Biochemist: The target is the lithostathine-1-alpha-like protein from Mormyridae, and its sequence is MSTRNISSTGIAEAQPTSLTTDMMTGSTENGQSTANAEMNFSTLPRHPPENLVLVNETMTWNQALTYCRRHGGDLVSIHDEEIQQWVEQKVKLASTAHVWLGLRFTCVLNFWFWVSAETRCYQNWAPGNGSGINECGKTGAIESVGRHQWVSLPETEKLNFICCNCESRFGKLDSTWGT
The binder, a minibinder of 94 residues, starts as MEARKITYSQMLRAIETSEDLDLLNFVLNYIAMMAKEAVRAKKKKEIKKALELLRKIREKPPKLPPENYDPEDKKIFNKKVNELIDILEAALKQ

Co-folded model of the target and the binder:
């Protein structure tokens, strides 16, 4: 996994109550031990779960994309560990072994991209997936059990999928320049 | 903090050959990301490279297959291209 979480998470559409970070200061340990408890606070998702919707129907990747967009969303993009963890919770409810993401391989450029136009470089590929070798006609899915890593599968496979009611795929230009 | 790396040649190939609005919107966002950093760092050569790509997009707007897009998406895409061009042209005058 060569991807890191970029701290530029501030474009979250949800109106978080933010109570999880404002008042949850450390575990009061005066010894400054290497307790994983502090890491638990830093891994809490900042997006409300209602932005992510598991659709418990089976569709090809293109059908799933159309479904999400017809309902005002998009297939989910995973740009950091926070969203990955929320998606992991949602896929536990899936009835298929894999769940479609908004991740597609383009043979025009020979790379994987998020159809939401997300450019941040977070990756969670299972071994042997996502290399760009022999992946024409494939789209990205997440394992519904186990390590919840991403796999490349034929776009014609019928799977459950996750829609995101996130920011418009065309509305990010002004946010990148500030106002 | 690493951004995905896409070469100028790759972006140009996508602009010239692809009919996929989602791919071209991704390329547009990538150009915007590069250009924002170039403006912040006052790298005029990189601003000019971004402008060249944006002008090529404006000359050859994407061909939009109907099954996966709303016609309004094309209008929003074109508006974003023009807005970014305006921003970068202003930045070069600084």
């Amino acid at each position: 996994m060569s991807t890191r979480n970029i701290s530029s998470t501030g474009i979250a559409e949800a109106q978080p109550t933010s109570l999880t970070t404002d008042m949850m200061t450390g575990s009061t340990e005066n010894g400054q031990s290497t307790a994983n408890a502090e890491m638990n606070f830093s891994t809490l998702p900042r997006h409300p779960p209602e932005n992510l919707v598991l659709v418990n129907e089976t569709m090809t990747w293109n059908q799933a994309l159309t479904y999400c967009r017809r309902h005002g969303g998009d297939l989910v993009s995973i740009h950091d560990e926070e969203i990955q963890q929320w998606v992991e919770q949602k896929v536990k409810l899936a009835s298929t072994a894999h769940v479609w993401l908004g991740l597609r391989f383009t043979c025009v450029l020979n790379f994987w991209f998020w159809v939401s136009a997300e450019t941040r470089c977070y990756q969670n590929w299972a071994p042997g997936n996502g290399s760009g070798i022999n992946e024409c006609g494939k789209t990205g899915a997440i394992e519904s059990v186990g390590r919840h890593q991403w796999v490349s599968l034929p776009e014609t496979e019928k799977l459950n999928f996750i829609c995101c009611n996130c920011e418009s795929r065309f509305g990010k230009l002004d946010s990148t320049w500030g106002t | 903090m690493e951004a995905r790396k896409i070469t100028y040649s790759q972006m140009l190939r996508a602009i010239e050959t692809s009919e996929d609005l989602d791919l071209l919107n991704f390329v547009l966002n990538y150009i915007a990301m590069m250009a924002k950093e170039a403006v912040r760092a006052k790298k005029k050569k990189e601003i000019k490279k971004a402008l060249e790509l944006l002008r090529k997009i404006r000359e050859k707007p994407p061909k939009l297959p109907p099954e996966n897009y709303d016609p309004e998406d094309k209008k929003i895409f074109n508006k974003k291209v023009n807005e970014l061009i305006d921003i970068l042209e202003a930045a070069l005058k600084q």
Structures and outcomes here are all computed, not measured: the effect of each edit is inferred from how a structure prediction model scores the interface. The first mutant has four edits to the binder: lysine in place of Glu2, glycine in place of Ala14, serine in place of Asn29 and glutamate in place of Pro62. How does it compare with the starting design?

Structural biologist: It is predicted to be neutral, so the starting design remains the incumbent. Asn29, on the binder's second helix, hydrogen-bonds through its side chain to the backbone of the target's Ala117 and packs against that residue. Ser29 does both as well, probably because it is also small and polar. In the N-terminal loop, Lys2 pairs backbone to backbone with the target's Cys121, which Glu2 only grazes. On the first helix, Gly14 loses most of Ala14's packing on the target's Leu109. Position 62 lies in a loop away from the target with either residue. The whole pose also shifts a little.

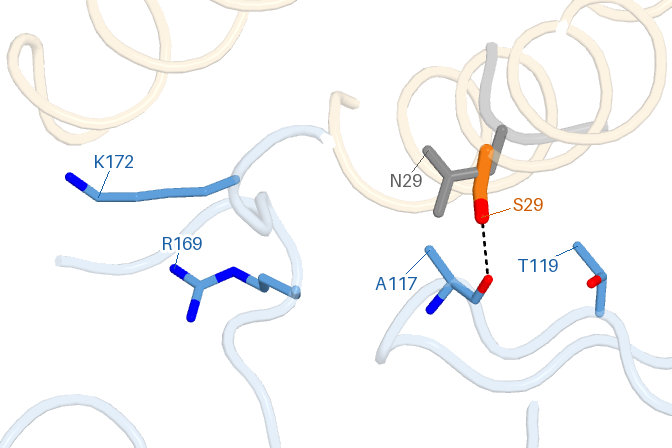
Close-up of serine in place of Asn29, with the old side chain in gray, the new one in orange and the target's Ala117, Thr119, Arg169 and Lys172 in blue. Here and below, any dashes link polar atoms that lie close in one sampled model; a bond that most other predictions lack is treated as absent in the text.

Biochemist: The next mutant puts histidine in place of Glu2, methionine in place of Leu23, histidine in place of Asn25 and aspartate in place of Glu83. What happens?

Structural biologist: Predicted binding is essentially unchanged, and the incumbent stays. Leu23, on the second helix, packs on the target's Thr106 and Phe113. Met23 keeps both and adds Leu109, as might be expected of another flexible, apolar side chain. His25 still packs on the target's Phe170 but gives up Asn25's hydrogen bond to the backbone of Arg169. His2 has no steady partner, and position 83, on the fourth helix, stays at the fringe near Leu173.

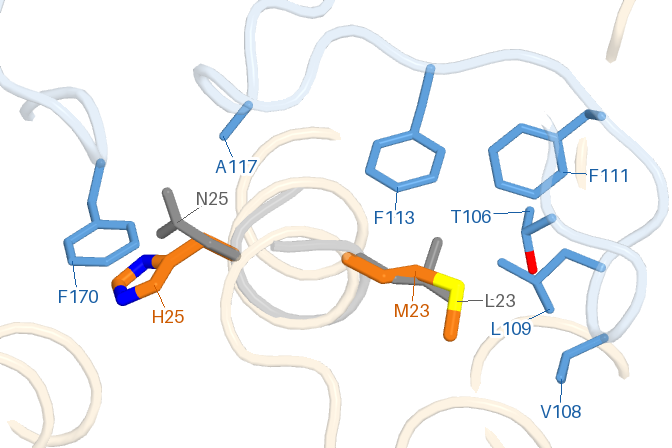
Close-up of methionine in place of Leu23 and histidine in place of Asn25, with the target's Thr106, Val108, Leu109, Phe111, Phe113, Ala117 and Phe170.

Biochemist: Now take methionine in place of Ile6, glutamate in place of Ala14, aspartate in place of Asn68 and glycine in place of Asp73.

Structural biologist: This mutant is predicted to destabilize the complex, so none of its edits is kept. Asp73, on the fourth helix, forms a salt bridge with the target's Arg169 and packs on Phe170. Gly73 has no side chain to do either, which may account for part of the loss. Asp68, in the loop before that helix, loses Asn68's hydrogen bond to the target's Thr66. Met6 still packs on Phe111, and Glu14 on Leu109. The pose shifts too, and with four edits together the blame can't be assigned to one.

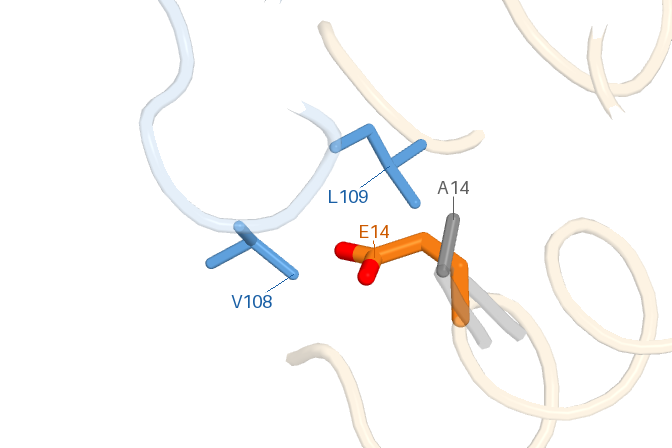
Close-up of glutamate in place of Ala14, with the target's Val108 and Leu109.

Biochemist: What about two edits on the second helix, isoleucine in place of Leu23 and tyrosine in place of Phe26?

Structural biologist: The pair is predicted to be neutral, and the incumbent stands. Phe26 sits among the target's Phe111, Phe113, Ala117, Glu118 and Thr119. Tyr26 keeps all of these except Glu118, plausibly because it still offers an aromatic ring. Ile23 holds Thr106 and Phe113 while adding Val108 and Leu109. Nearby, the binder's Asp22 loses its packing on the target's Val115.

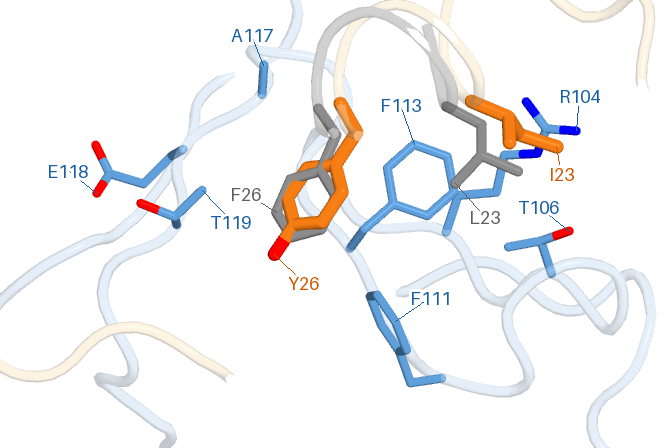
Close-up of tyrosine in place of Phe26 and isoleucine in place of Leu23, with the target's Arg104, Thr106, Phe111, Phe113, Ala117, Glu118 and Thr119.

Biochemist: Next come aspartate in place of Glu2 and arginine in place of Glu83, the second of which reverses a charge.

Structural biologist: No real change is predicted, and the incumbent is kept. Glu2 only grazes the target's Cys121, and Asp2 reaches nothing steadily. Glu83 brushes Leu173, whereas Arg83 brushes Trp177. Both positions lie at the rim, so their charge probably matters little.

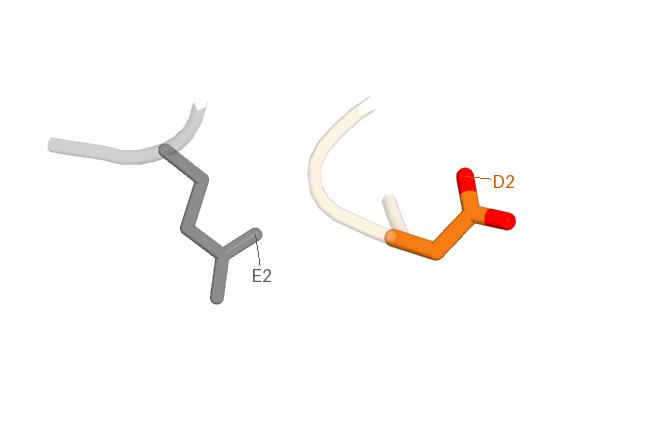
Close-up of aspartate in place of Glu2, the old binder laid onto the new pose, with no target residue close enough to be drawn.

Biochemist: The following mutant has tyrosine in place of Glu2, tryptophan in place of Arg4, valine in place of Leu21 and phenylalanine in place of Ile76. How does it fare?

Structural biologist: Taken together, the four edits are predicted to be neutral, and they are not carried forward. In the N-terminal loop, Arg4 makes only glancing contacts, while Trp4 packs on the target's Trp112 and Trp114. At the start of the second helix, Val21 loses Leu21's packing on Phe170, perhaps because it is shorter. Phe76, on the fourth helix, packs on Phe170 just as Ile76 does, and Tyr2 finds no steady partner. Gains and losses may simply offset each other.

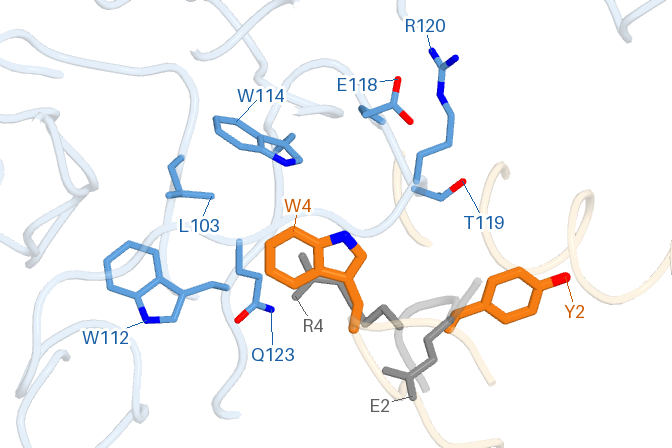
Close-up of tryptophan in place of Arg4 and tyrosine in place of Glu2, with the target's Leu103, Trp112, Trp114, Glu118, Thr119, Arg120 and Gln123.

Biochemist: Consider phenylalanine in place of Asp22, valine in place of Leu23, leucine in place of Phe26 and glutamate in place of Lys80.

Structural biologist: Predicted binding is far weaker, and the incumbent survives. Asp22, on the second helix, forms salt bridges with the target's Arg69 and Arg169. Phe22 packs on Leu65, Arg169 and Phe170 and makes a backbone hydrogen bond to Arg169, but it carries no charge to answer the two arginines, a likely contributor to the drop. Leu26 loses Glu118 and Thr119, and Val23 exchanges Phe113 for Leu109. Glu80, on the fourth helix, gains hydrogen bonds to the backbone of Gly171, Lys172 and Leu173. New contacts evidently don't guarantee a better prediction.

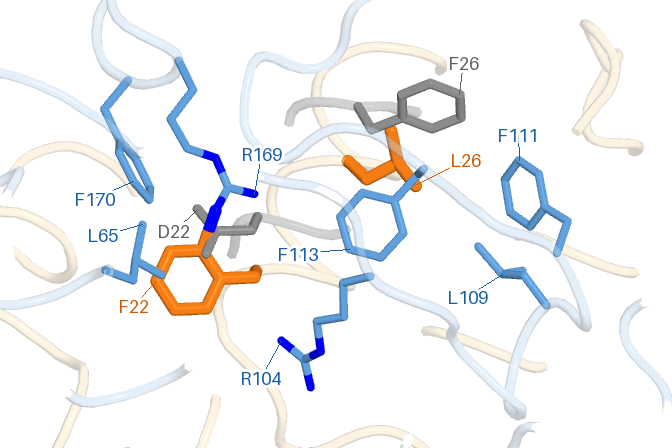
Close-up of phenylalanine in place of Asp22 and leucine in place of Phe26, with the target's Leu65, Arg104, Leu109, Phe111, Phe113, Arg169 and Phe170.

Biochemist: And glutamine in place of Arg4, histidine in place of Phe26, valine in place of Lys36 and tyrosine in place of Phe77?

Structural biologist: This one is predicted to be strongly deleterious, so the incumbent is unchanged. His26 keeps the target's Phe111 and Phe113 but loses Ala117, Glu118 and Thr119; a more polar ring may suit this largely apolar site poorly. Further along the same helix, Val36 still packs on Trp177 but lacks Lys36's hydrogen bond to the backbone of Thr176. Gln4 packs on Phe111, and Tyr77 stays on Phe170. The predictions don't separate the edits at 26 and 36.

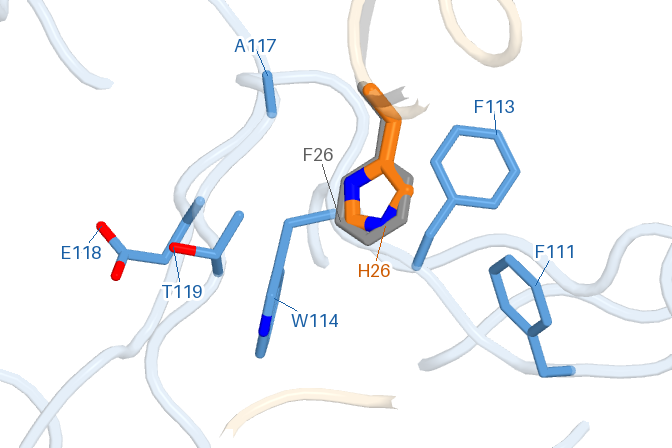
Close-up of histidine in place of Phe26, with the target's Phe111, Phe113, Trp114, Ala117, Glu118 and Thr119.

Biochemist: Glycine in place of Ala3 comes next, together with phenylalanine in place of Arg13.

Structural biologist: The complex is predicted to be about as stable as before, and the incumbent remains. Arg13, on the first helix, hydrogen-bonds to the backbone of the target's Val108 and packs on Leu109. Phe13 gives up both and packs on Val108 instead, so an apolar contact may be making up for the lost hydrogen bond. Position 3, in the N-terminal loop, grazes Cys121 either way.

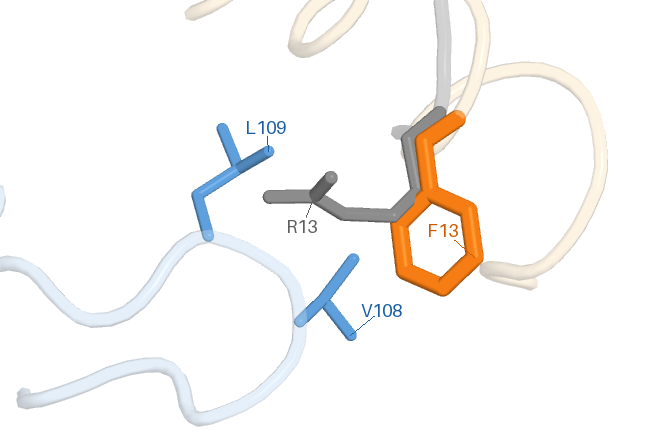
Close-up of phenylalanine in place of Arg13, with the target's Val108 and Leu109.

Biochemist: How does the incumbent respond to glycine in place of Ala35 and methionine in place of Glu83?

Structural biologist: It is predicted to be indifferent to them, and neither edit is adopted. Ala35, on the second helix, packs on the target's Trp177, which Gly35 hardly reaches. Met83, on the fourth helix, packs on Leu173 and Asp174, where Glu83 only brushes Leu173. The longer apolar side chain may offset what Gly35 loses.

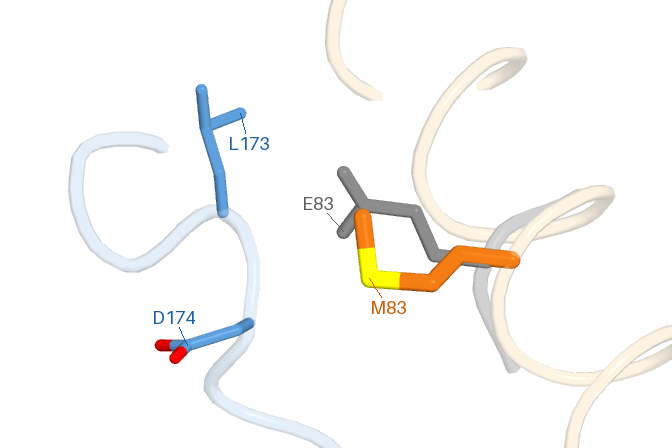
Close-up of methionine in place of Glu83, with the target's Leu173 and Asp174.

Biochemist: The next mutant combines tyrosine in place of Ala3, alanine in place of Asn29, glutamate in place of Ala32 and asparagine in place of Met33.

Structural biologist: It is predicted to stabilize the complex, and with all four edits it becomes the incumbent. Tyr3 packs on the target's Thr119 and Arg120, where Ala3 merely grazes Cys121. On the second helix, Glu32 hydrogen-bonds to Trp177 and packs on it, and Asn33 hydrogen-bonds to Thr119; Ala32 and Met33 hardly touch those residues. Ala29, by contrast, drops Asn29's hydrogen bond to the backbone of Ala117. The new polar and aromatic contacts probably outweigh that loss, though no single edit can be credited.

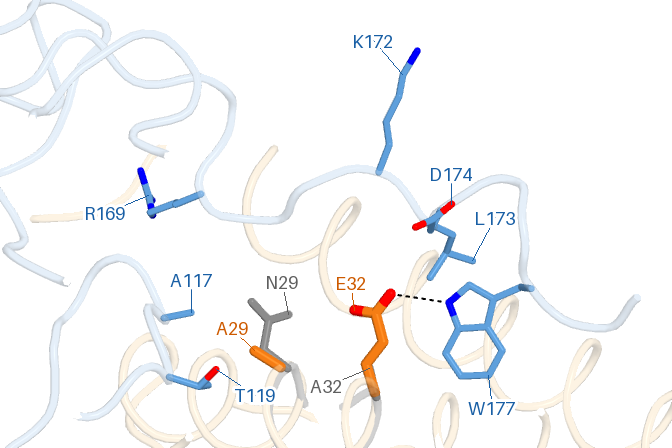
Close-up of glutamate in place of Ala32 and alanine in place of Asn29, with the target's Ala117, Thr119, Arg169, Lys172, Leu173, Asp174 and Trp177.

Biochemist: On that new background, what do serine in place of Glu2 and lysine in place of Ile76 do?

Structural biologist: Very little: the mutant is predicted to be neutral, and the incumbent holds. Glu2 now pairs backbone to backbone with the target's Cys121, and Ser2 keeps that pairing, which doesn't rely on the side chain. Lys76 loses Ile76's firm packing on Phe170, grazing it and Gly171, with no visible penalty.

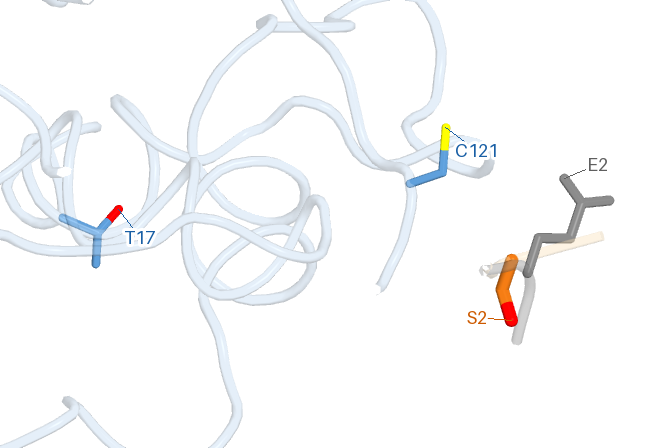
Close-up of serine in place of Glu2, with the target's Thr17 and Cys121.

Biochemist: Now methionine in place of Leu21, serine in place of Asp22, glutamine in place of Lys36 and asparagine in place of Asp73.

Structural biologist: A large loss of predicted binding follows, and the incumbent is retained. Its Asp22 forms salt bridges with the target's Arg69 and Arg104. Ser22 keeps only a hydrogen bond to Arg69, along with the packing on Phe113 and Val115. Gln36 still packs on Asp174 and Trp177 but loses Lys36's salt bridge with Asp174. Met21 and Asn73 both stay on Phe170. Loss of charge at 22 and 36 is a reasonable suspect, but the edits aren't tested apart.

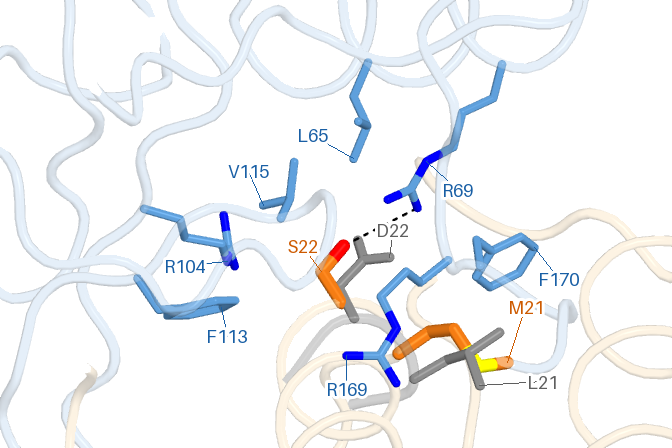
Close-up of serine in place of Asp22 and methionine in place of Leu21, with the target's Leu65, Arg69, Arg104, Phe113, Val115, Arg169 and Phe170.

Biochemist: What of valine in place of Tyr30 and valine in place of Leu84?

Structural biologist: The two edits together are predicted to be beneficial, and the mutant that carries them is the new incumbent. The contacts don't explain why. Val30, on the second helix, grazes the target's Thr119 just as Tyr30 does. Val84, on the fourth helix, keeps the packing on Trp177 but loses Leu173. Elsewhere, Glu2 gains packing on Cys121, while Asp22 loses its salt bridge with Arg104.

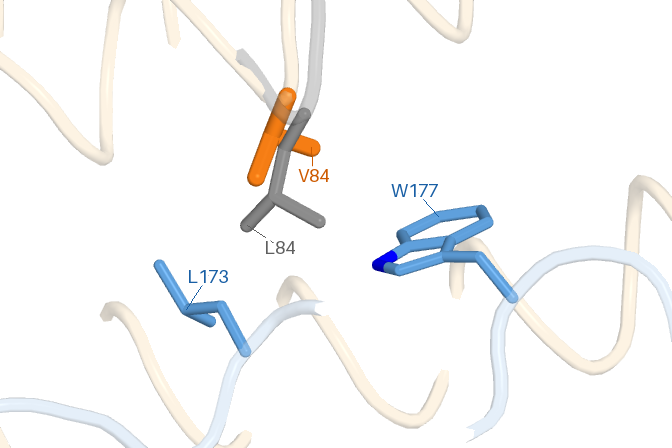
Close-up of valine in place of Leu84, with the target's Leu173 and Trp177.

Biochemist: Then there is proline in place of Arg4, alanine in place of Leu54, alanine in place of Pro61 and lysine in place of Ile76.

Structural biologist: Predicted binding stays level, so the incumbent is not replaced. That is surprising from the contacts alone. Arg4 packs on the target's Phe111 and Thr119 and hydrogen-bonds with Trp112 and Thr119, whereas Pro4 touches nothing steadily. Lys76 still packs on Phe170. Positions 54, on the third helix, and 61, in a loop, don't meet the target before or after.

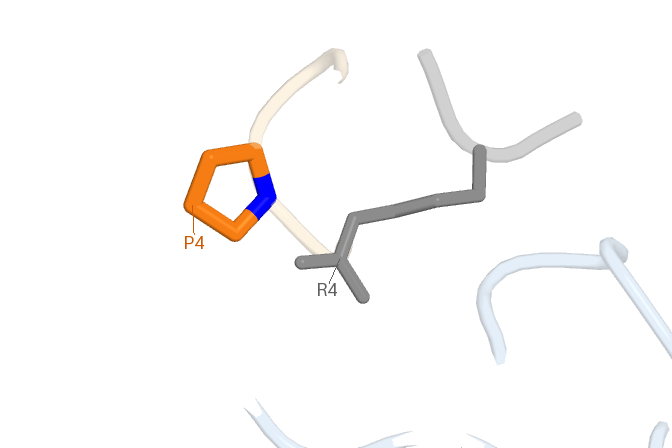
Close-up of proline in place of Arg4, the old binder laid onto the new pose, with no target residue close enough to be drawn.

Biochemist: Which design comes out best overall?

Structural biologist: The incumbent with Tyr3, Ala29, Val30, Glu32, Asn33 and Val84, which is predicted to bind more strongly than the starting design. Its sequence is MEYRKITYSQMLRAIETSEDLDLLNFVLAVIENMAKEAVRAKKKKEIKKALELLRKIREKPPKLPPENYDPEDKKIFNKKVNEVIDILEAALKQ

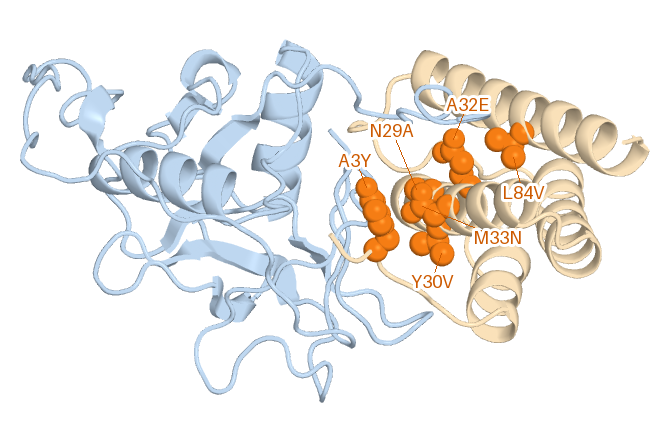
The whole final complex, with the target in pale blue, the binder in pale orange and the side chains that differ from the start as orange spheres.

Biochemist: So what does this target want from a binder?

Structural biologist: The predictions favor a negative charge at 22, facing the target's arginines. Both replacements there, phenylalanine and serine, belong to mutants with large predicted losses, though always alongside other edits. Asp73, opposite Arg169, looks worth keeping on similar but weaker evidence. Lys36, beside Thr176, Asp174 and Trp177, also seems best left alone, since valine and glutamine both appear in mutants predicted to be much weaker.

Position 26 favors a large aromatic side chain among Phe111, Phe113 and Ala117: tyrosine is tolerated, while leucine and histidine occur only in mutants that fare badly. Position 23 wants an apolar one, and isoleucine or methionine serves as well as leucine. Near Trp177, valine at 84 and glutamate at 32 both belong to mutants with improved predictions, as do Tyr3 and Asn33 near Thr119, but none is proven alone.

Other positions are forgiving. Position 2 accepts every replacement tried, as does 83, and 76 takes phenylalanine or lysine. The hydrogen bond from Asn29 is dispensable in the improved background. What to avoid, above all, is trading the charge at 22 for extra packing, or assuming that new contacts alone will raise the predicted affinity.